Side-chain substitutions in a nanobody against a DRTGG domain protein

Target, a DRTGG domain protein from Bacteria candidate phyla: MNKFTVETVKNLIPCKECYVVEPERCVSSICASDLMSEVLIIAQKDGIIVTNLLNIQTIRTAEMVEASAIVFVRGKKPTKEMVELAKKSGISIYVTDKGMFETCGMLYEKGLSMLI

Starting binder, a 121-residue nanobody: QVQLQESGGGLVQAGGSLRLSCAASGRTLDDYSMGWFRQAPGTEREFVAAIVWSVVKTYYADSVKGRFTISIDKAKNTVYLQMNSLKPEDTAVYYCAARKDGPGGDIIEYWGQGTQVTVSS

Co-folded model of the target and the binder:
């Protein structure tokens, strides 16, 4: 099974890097949700969380599930506090101008669904 | 509104064990995740363990994996943290937290007052 990395996932969607750590870290799955309670149930270790929910608790949830990265949709940028927590937790942050449906569609079409 | 009361802290020698309890009151916890966080003097509060109430899915910080176990008793509305093989670096105030999704995607959190755990060498 081919593994994607944090580095390669950014090439699948038009995005900006807000903070990148361990670009070679494996990405095993994607969890797209705006409900952090759902993320806690379904997310997998070393996955990517795709979300509209721009707050510090999204980063904390990502820490708990041991996510590799977060993609924030609709062009919103995390605060300095959020970036500092992600740095401490070893989590990369990307931002895309695309909405949730288009972002998930691009990631699914380009093969990340095979990692589920 | 959820009120949380921790208990079970104390002084223990390195290698020893303690069990923390966190009793929740005010409402059912079916849509909450529960967790333990800790804070040593001069440091930021850090994640220790969490459990999703409804499905009993658990998460642990790397520093405690294999030594600590989080569990719940739904009948008593209580969360436990069994701490084994304690080390001096586990010394901290331990806080119980309850967390759910709020309106508009906000996160609603409740915190207890904390219980002191001191591990002597």
């Amino acid at each position: 099974m081919n593994k994607f990395t944090v580095e390669t996932v950014k090439n699948l969607i038009p995005c900006k890097e807000c903070y990148v750590v361990e670009p070679e870290r494996c990405v095993s799955s994607i969890c797209a949700s705006d409900l952090m309670s759902e993320v806690l149930i379904i997310a997998q270790k070393d996955g990517i969380i795709v979300t509209n929910l721009l707050n510090i608790q999204t980063i904390r949830t990502a820490e708990m599930v041991e996510a590799s990265a977060i993609v924030f949709v609709r062009g919103k940028k995390p605060t300095k506090e959020m970036v500092e927590l992600a740095k401490k937790s070893g989590i990369s942050i990307y931002v895309t101008d695309k909405g949730m449906f288009e972002t998930c569609g691009m990631l699914y079409e380009k093969g990340l669904s095979m990692l589920i | 509104q959820v009120q949380l009361q921790e208990s079970g802290g104390g002084l223990v020698q390195a290698g020893g064990s303690l069990r923390l309890s966190c009793a929740a009151s005010g409402r059912t916890l079916d849509d909450y995740s529960m967790g333990w966080f800790r804070q040593a003097p001069g440091t930021e509060r850090e994640f220790v363990a969490a459990i999703v109430w409804s499905v009993v899915k658990t998460y642990y910080a790397d520093s405690v994996k294999g030594r600590f176990t989080i569990s719940i008793d739904k009948a008593k509305n209580t969360v436990y943290l069994q701490m084994n093989s304690l080390k001096p670096e586990d010394t901290a105030v331990y806080y119980c937290a309850a967390r759910k999704d709020g309106p508009g995607g906000d996160i609603i959190e409740y915190w207890g007052q904390g219980t002191q755990v001191t591990v002597s060498s």

The site was mostly helical. It combined hydrophobic target residues (L35, M36, L40, I41, M64, V65) with polar and charged ones (S37, N55, Q57, R60, E66). Residues are numbered sequentially along each chain, not by an antibody scheme. All structures and all effects on binding were computed, not measured.

In the starting design, the binder's CDR2 loop covered target L40, I41, M64 and V65 using V52, K57 and Y59. From CDR3, R99, D101, I107 and E109 met the surface around target S37 and Q57. The framework laid F47 against target M64 and formed salt bridges from E44 and K65 to target K88 and E66, respectively. Each candidate was made from the best design so far, called the baseline, and compared with it. All substitutions were in the binder.

The first candidate, D101E, ranked far lower than the starting design. The CDR3 aspartate had rested against target L35 and S37, hydrogen bonding to both the backbone and the side chain of S37. With glutamate, no reliable binding arrangement was predicted. The charge was the same, which suggested that the extra methylene put the carboxylate out of register with its partners.

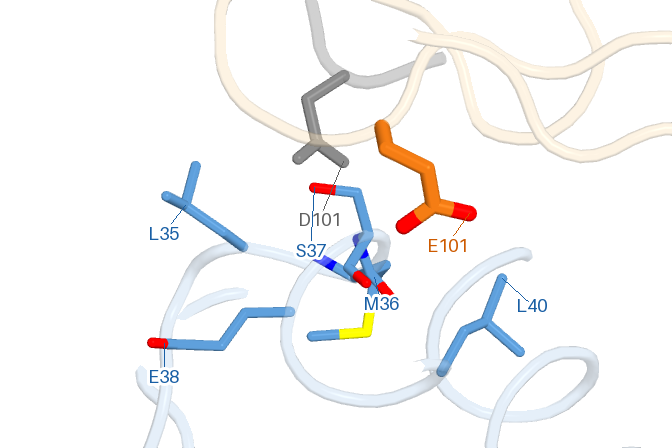
D101E overlaid on the earlier pose near target L35, M36 and S37, with the old side chain gray, the new one orange and target residues blue. Here and below, any dashes link polar atoms that lie close in one sampled model; the discussion ignores those that don't recur across predictions.

R99F, also in CDR3, was predicted to be helpful and became the baseline. Arginine had hydrogen bonded to target Q57 and T61, whereas phenylalanine lay against target M36 and Q57. Binder A50 also gained contact with target M64, while smaller contacts shifted around binder K57 and D101. Hydrogen bonds at an interface must repay the cost of stripping away water, and a nonpolar ring may have suited this partly hydrophobic spot better than a charged group.

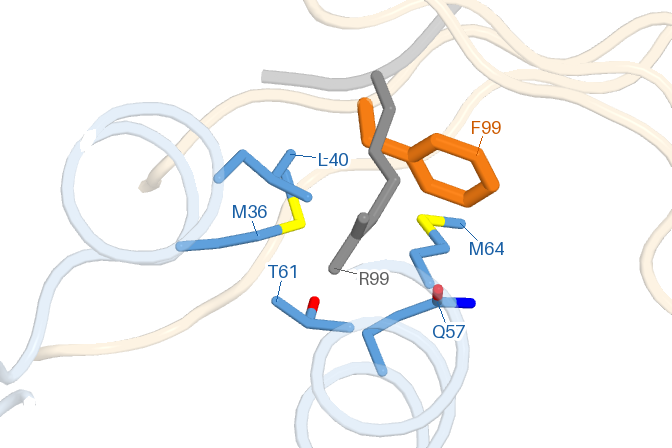
R99F with target M36, Q57 and T61.

With S33F in CDR1, predicted affinity was lower. Serine had only grazed target L40, and phenylalanine reached across target M36, S37 and L40. However, binder F99 and D101 both lost contact with target M36. The large ring probably crowded its CDR3 neighbors, so filling more space brought no net gain.

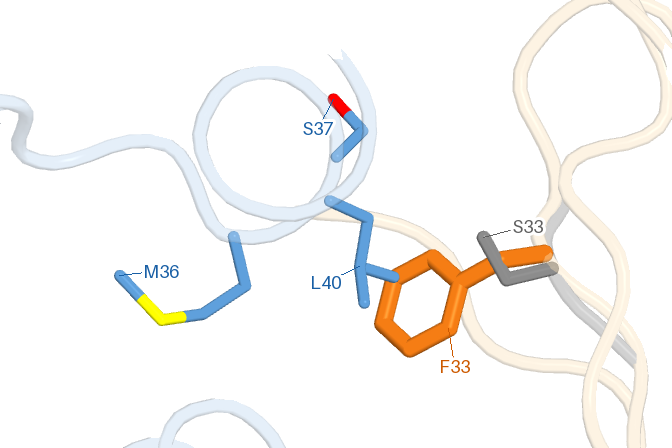
S33F with target M36, S37 and L40.

The CDR3 combination F99W/G105E/E109D ranked far lower, and the complex could not be modelled with confidence. It enlarged the ring lying on target M36 and Q57, put a charge where glycine had brushed target L53, and shortened the acid that hydrogen bonded to target Q57. Any of these could have been responsible.

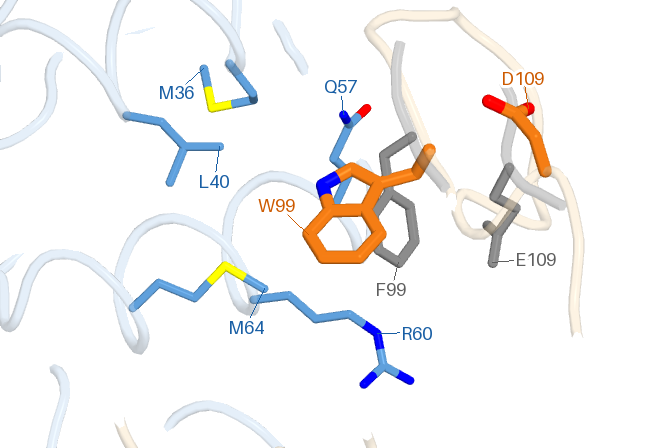
F99W and E109D with target M36, Q57 and R60.

V55I/F99Y/D101K was predicted to be very harmful, again leaving no dependable pose. Binder V55 in CDR2 had made only slight contact with target I41, and tyrosine added a hydroxyl to the ring at 99. The charge reversal at 101 was a natural suspect, since lysine cannot accept hydrogen bonds from target M36 and S37 as aspartate had, but it was not tested alone.

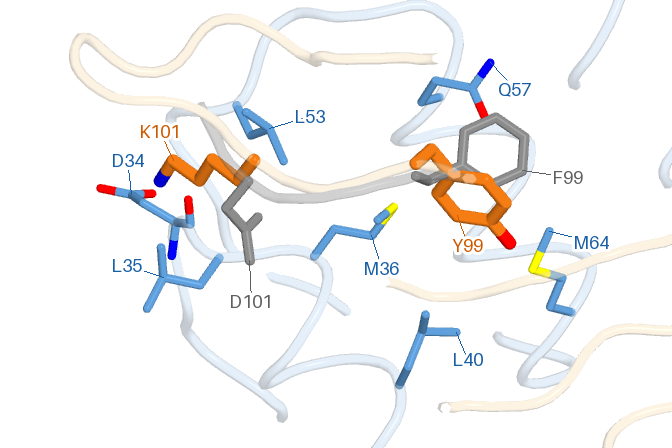
D101K and F99Y overlaid on the earlier pose near target L35, M36 and Q57.

Y59F/D106S/I107P ranked higher, and all three substitutions were carried into the baseline. In CDR2, F59 kept tyrosine's contacts with target L40, M64 and V65 but gave up its hydrogen bond to the L40 backbone, which binder K57 now supplied. In CDR3, S106 only skimmed target L53 and N55. P107 stayed against target N55 and Q57 without isoleucine's reach to M36 and L53. Binder F99 and D101 also stopped packing against target M36, and E109 lost its hydrogen bond to target Q57. Proline may have stiffened the loop usefully, but this candidate could not apportion the credit.

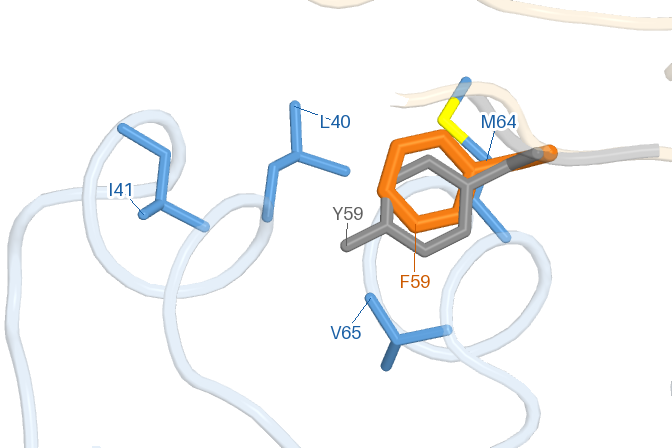
Y59F with target L40, M64 and V65.

Predicted affinity was much lower for F59Y/D101T/G105P, which had no trustworthy placement on the target. It restored the hydroxyl at 59, removed the carboxylate bonded to target S37, and replaced a flexible glycine near target D34, L35 and L53 with proline. Lost hydrogen bonds and a distorted loop were both plausible causes.

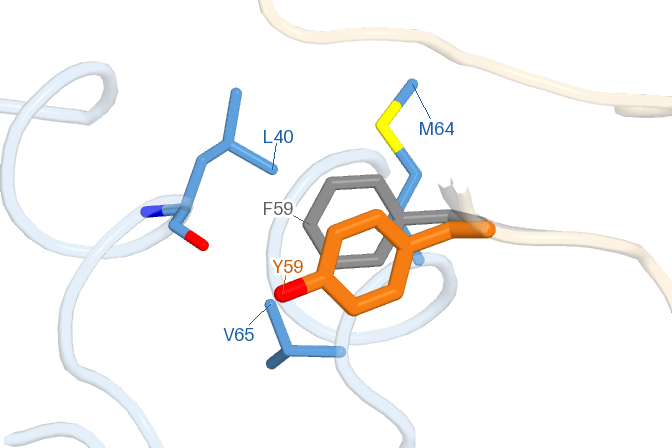
F59Y overlaid on the earlier pose near target L40, M64 and V65.

F59R was predicted to be harmful. Arginine hydrogen bonded to the backbone of target L40 and A43, but of the ring's hydrophobic partners it kept only target V65. Binder A50 left target M64, and binder K57 lost its bonds to the backbone of target L40 and I41. Some new packing elsewhere did not compensate. The patch appeared to prefer nonpolar cover to another cation beside binder K57.

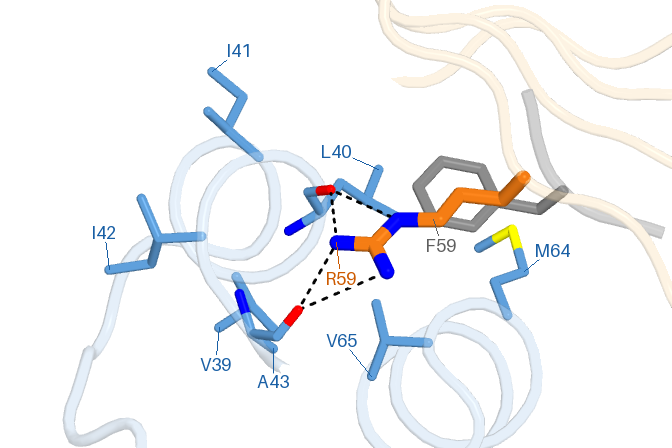
F59R with target L40, A43, M64 and V65.

D101E, tried again on the current baseline, ranked lower, although this time a pose was obtained. Glutamate touched target L35 and M36 and bonded to the backbone of M36 and S37, but aspartate's bond to the S37 side chain was gone. Together with the earlier result, this suggested that the shorter acid better matched the geometry around that serine.

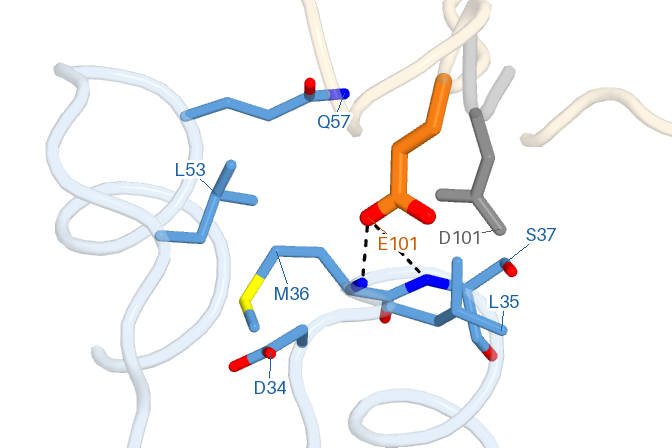
D101E with target L35, M36 and S37.

F59I/G105F/P107A ranked far lower and yielded no credible complex. A branched side chain replaced the flat ring on target L40, M64 and V65, a bulky ring replaced the glycine near target L53, and alanine replaced the proline against target N55 and Q57. Their separate effects could not be told apart.

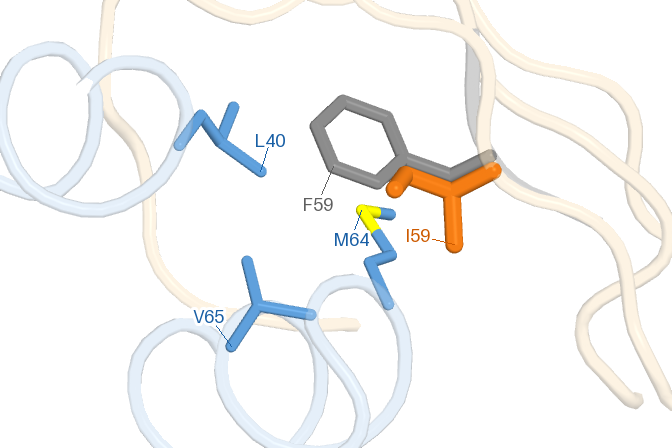
F59I overlaid on the earlier pose near target L40, M64 and V65.

For F59Y alone, predicted affinity was lower. Tyrosine covered the same target residues as phenylalanine and regained its hydrogen bond to the target L40 backbone, while binder K57 lost its own bond there. Binder E109 also bonded to target Q57 again. This reversal isolated one part of the earlier triple substitution and showed that phenylalanine was favored here, perhaps because the hydroxyl merely competed with lysine for a backbone partner.

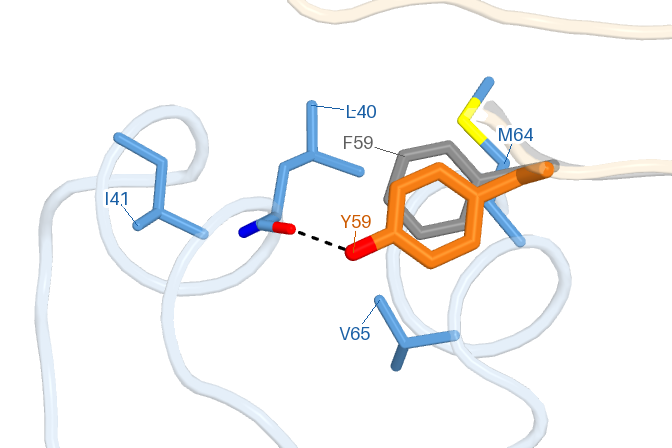
F59Y with target L40, I41, M64 and V65.

S33T was predicted to be helpful and joined the baseline. Where serine had scarcely reached target L40, threonine settled against it, with no other contact gained or lost. Compared with phenylalanine at this CDR1 position, an added methyl group seemed enough to close the gap without disturbing CDR3.

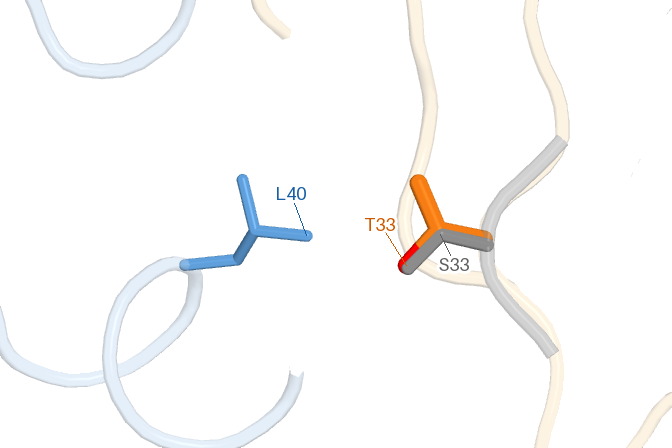
S33T with target L40.

F99H ranked far lower. Phenylalanine had lain against target Q57, but histidine hardly touched it. Binder F37 and E109 lost their packing and salt bridge, respectively, with target R60, and binder F59 left target V65, although binder V52 gained target I41. The smaller, more polar ring apparently failed to support the surrounding interface.

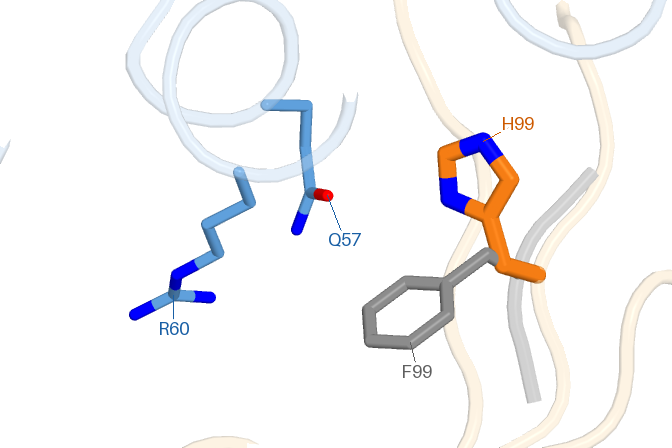
F99H with target Q57 and R60.

Predicted affinity fell steeply with F59I/F99M/E109G, and no convincing pose emerged. The rings at binder positions 59 and 99 were replaced, along with the glutamate paired with target R60. Methionine and isoleucine are still hydrophobic, so shape may have mattered, but the missing salt bridge was another possible explanation.

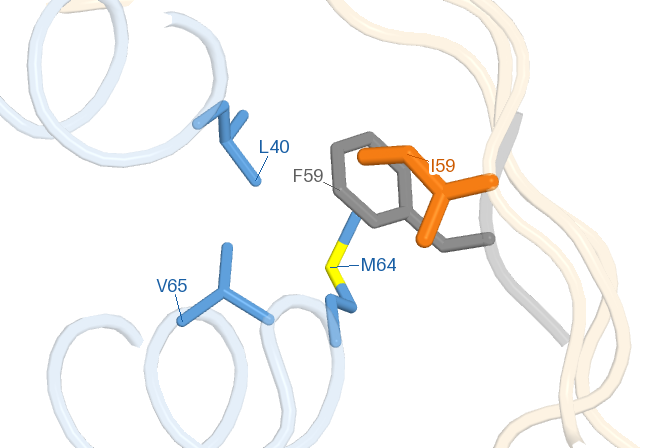
F59I with target L40, M64 and V65.

D101L/G104A/P107R was predicted to be very harmful, with the binder's position left uncertain. Leucine could not reproduce aspartate's hydrogen bonds to target M36 and S37. Alanine restricted a glycine position near target L53, and arginine put a long, charged chain where proline had met target N55 and Q57. No single cause could be assigned.

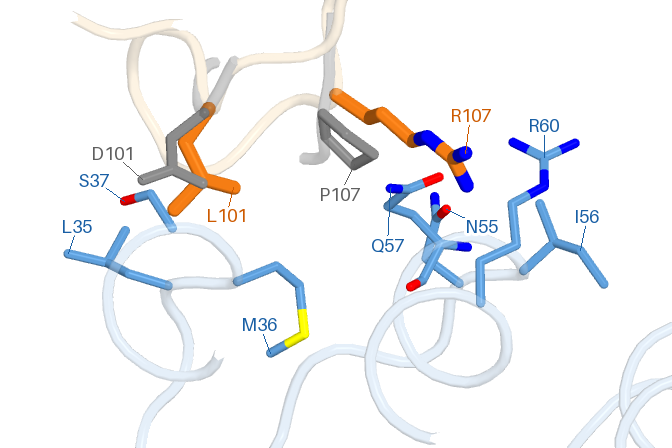
D101L and P107R overlaid on the earlier pose near target S37, N55 and Q57.

G105D was predicted to be harmless, ranking about level with the baseline, and was not kept. Glycine had lightly touched target D34, L35 and L53. Aspartate contacted target L54 and bonded to its backbone, while its own backbone bonded to target N55. Meanwhile binder F37 left target R60 and binder F99 left target Q57, so gains and losses may have cancelled.

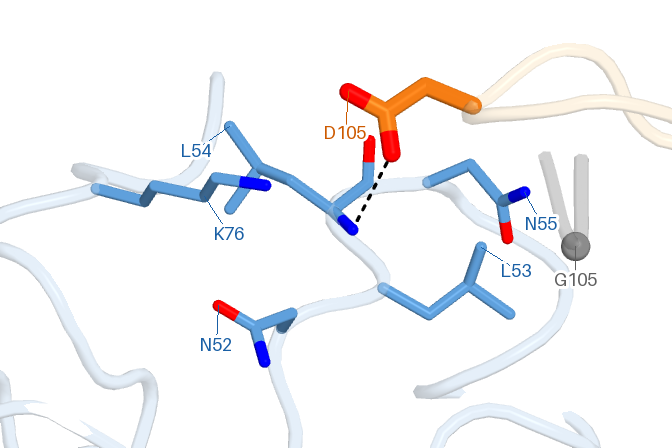
G105D with target L53, L54 and N55, with the old binder overlaid on the new pose.

K57R/G104S/S106F ranked far lower. In CDR2, arginine kept lysine's bonds to the backbone of target L40 and I41 and added one to target A43. In CDR3, S104 stayed at the fringe of target L53, while F106 took up contact with target N55 and binder P107 lost it. These modest changes did not explain so large a drop.

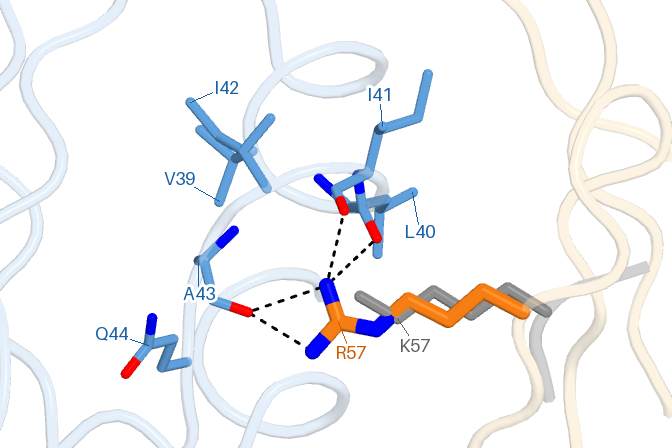
K57R with target L40, I41 and A43.

D101S was predicted to be harmful. Serine lost all of aspartate's contacts with target L35, M36 and S37 and only brushed target Q57. The loop formed new backbone hydrogen bonds to target N55 and Q57, and binder F99 moved from target Q57 to R60, which binder F37 left. A small hydroxyl seemed unable to anchor CDR3 as the carboxylate had.

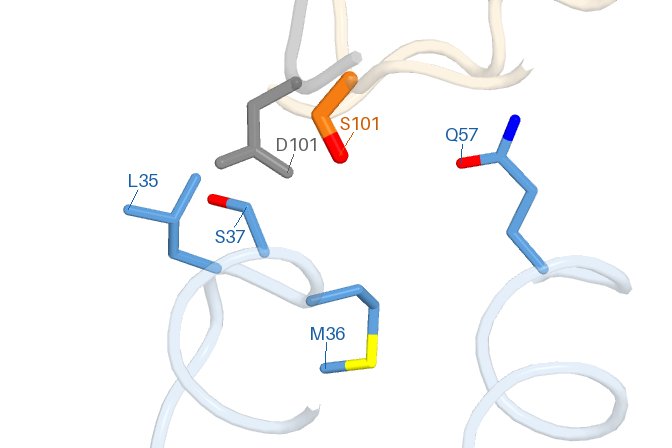
D101S with target L35, M36, S37 and Q57.

The best design overall carried S33T/Y59F/R99F/D106S/I107P. It ranked far higher than the starting design, and its interface was predicted with confidence.

Final binder: QVQLQESGGGLVQAGGSLRLSCAASGRTLDDYTMGWFRQAPGTEREFVAAIVWSVVKTFYADSVKGRFTISIDKAKNTVYLQMNSLKPEDTAVYYCAAFKDGPGGSPIEYWGQGTQVTVSS

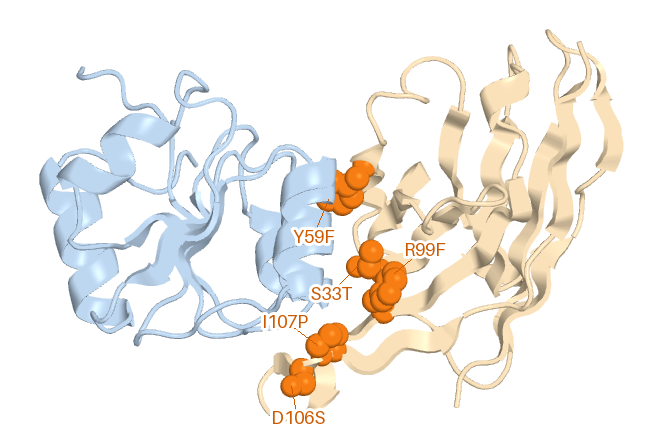
The final complex, with the target pale blue, the binder pale orange and the side chains that differ from the start shown as orange spheres.

For this target, the predictions favored nonpolar cover over its L40, M64 and V65. Phenylalanine at binder position 59 did this better than tyrosine or arginine, supported by binder F47, A50 and V52. Position 33 favored a small step up to threonine against target L40, and binder K57 provided hydrogen bonds to the backbone of target L40 and I41.

In CDR3, the predictions favored aspartate at 101, bonded to the backbone of target M36 and S37 and to the S37 side chain. Every candidate that replaced it ranked lower. Position 99, beside target Q57, favored phenylalanine over arginine or histidine. Binder P107 against target N55 and Q57 was retained along with S106, though neither was tested alone. Salt bridges from binder E109 to target R60 and from binder K65 to target E66 completed the modelled interface, their individual worth unknown.

The predictions argued against a bulky ring at 33, polar or charged replacements for the rings at 59 and 99, and a longer acid or a small neutral residue at 101. They also gave little reason to add hydrogen bonds for their own sake, since new ones often came at the expense of existing contacts.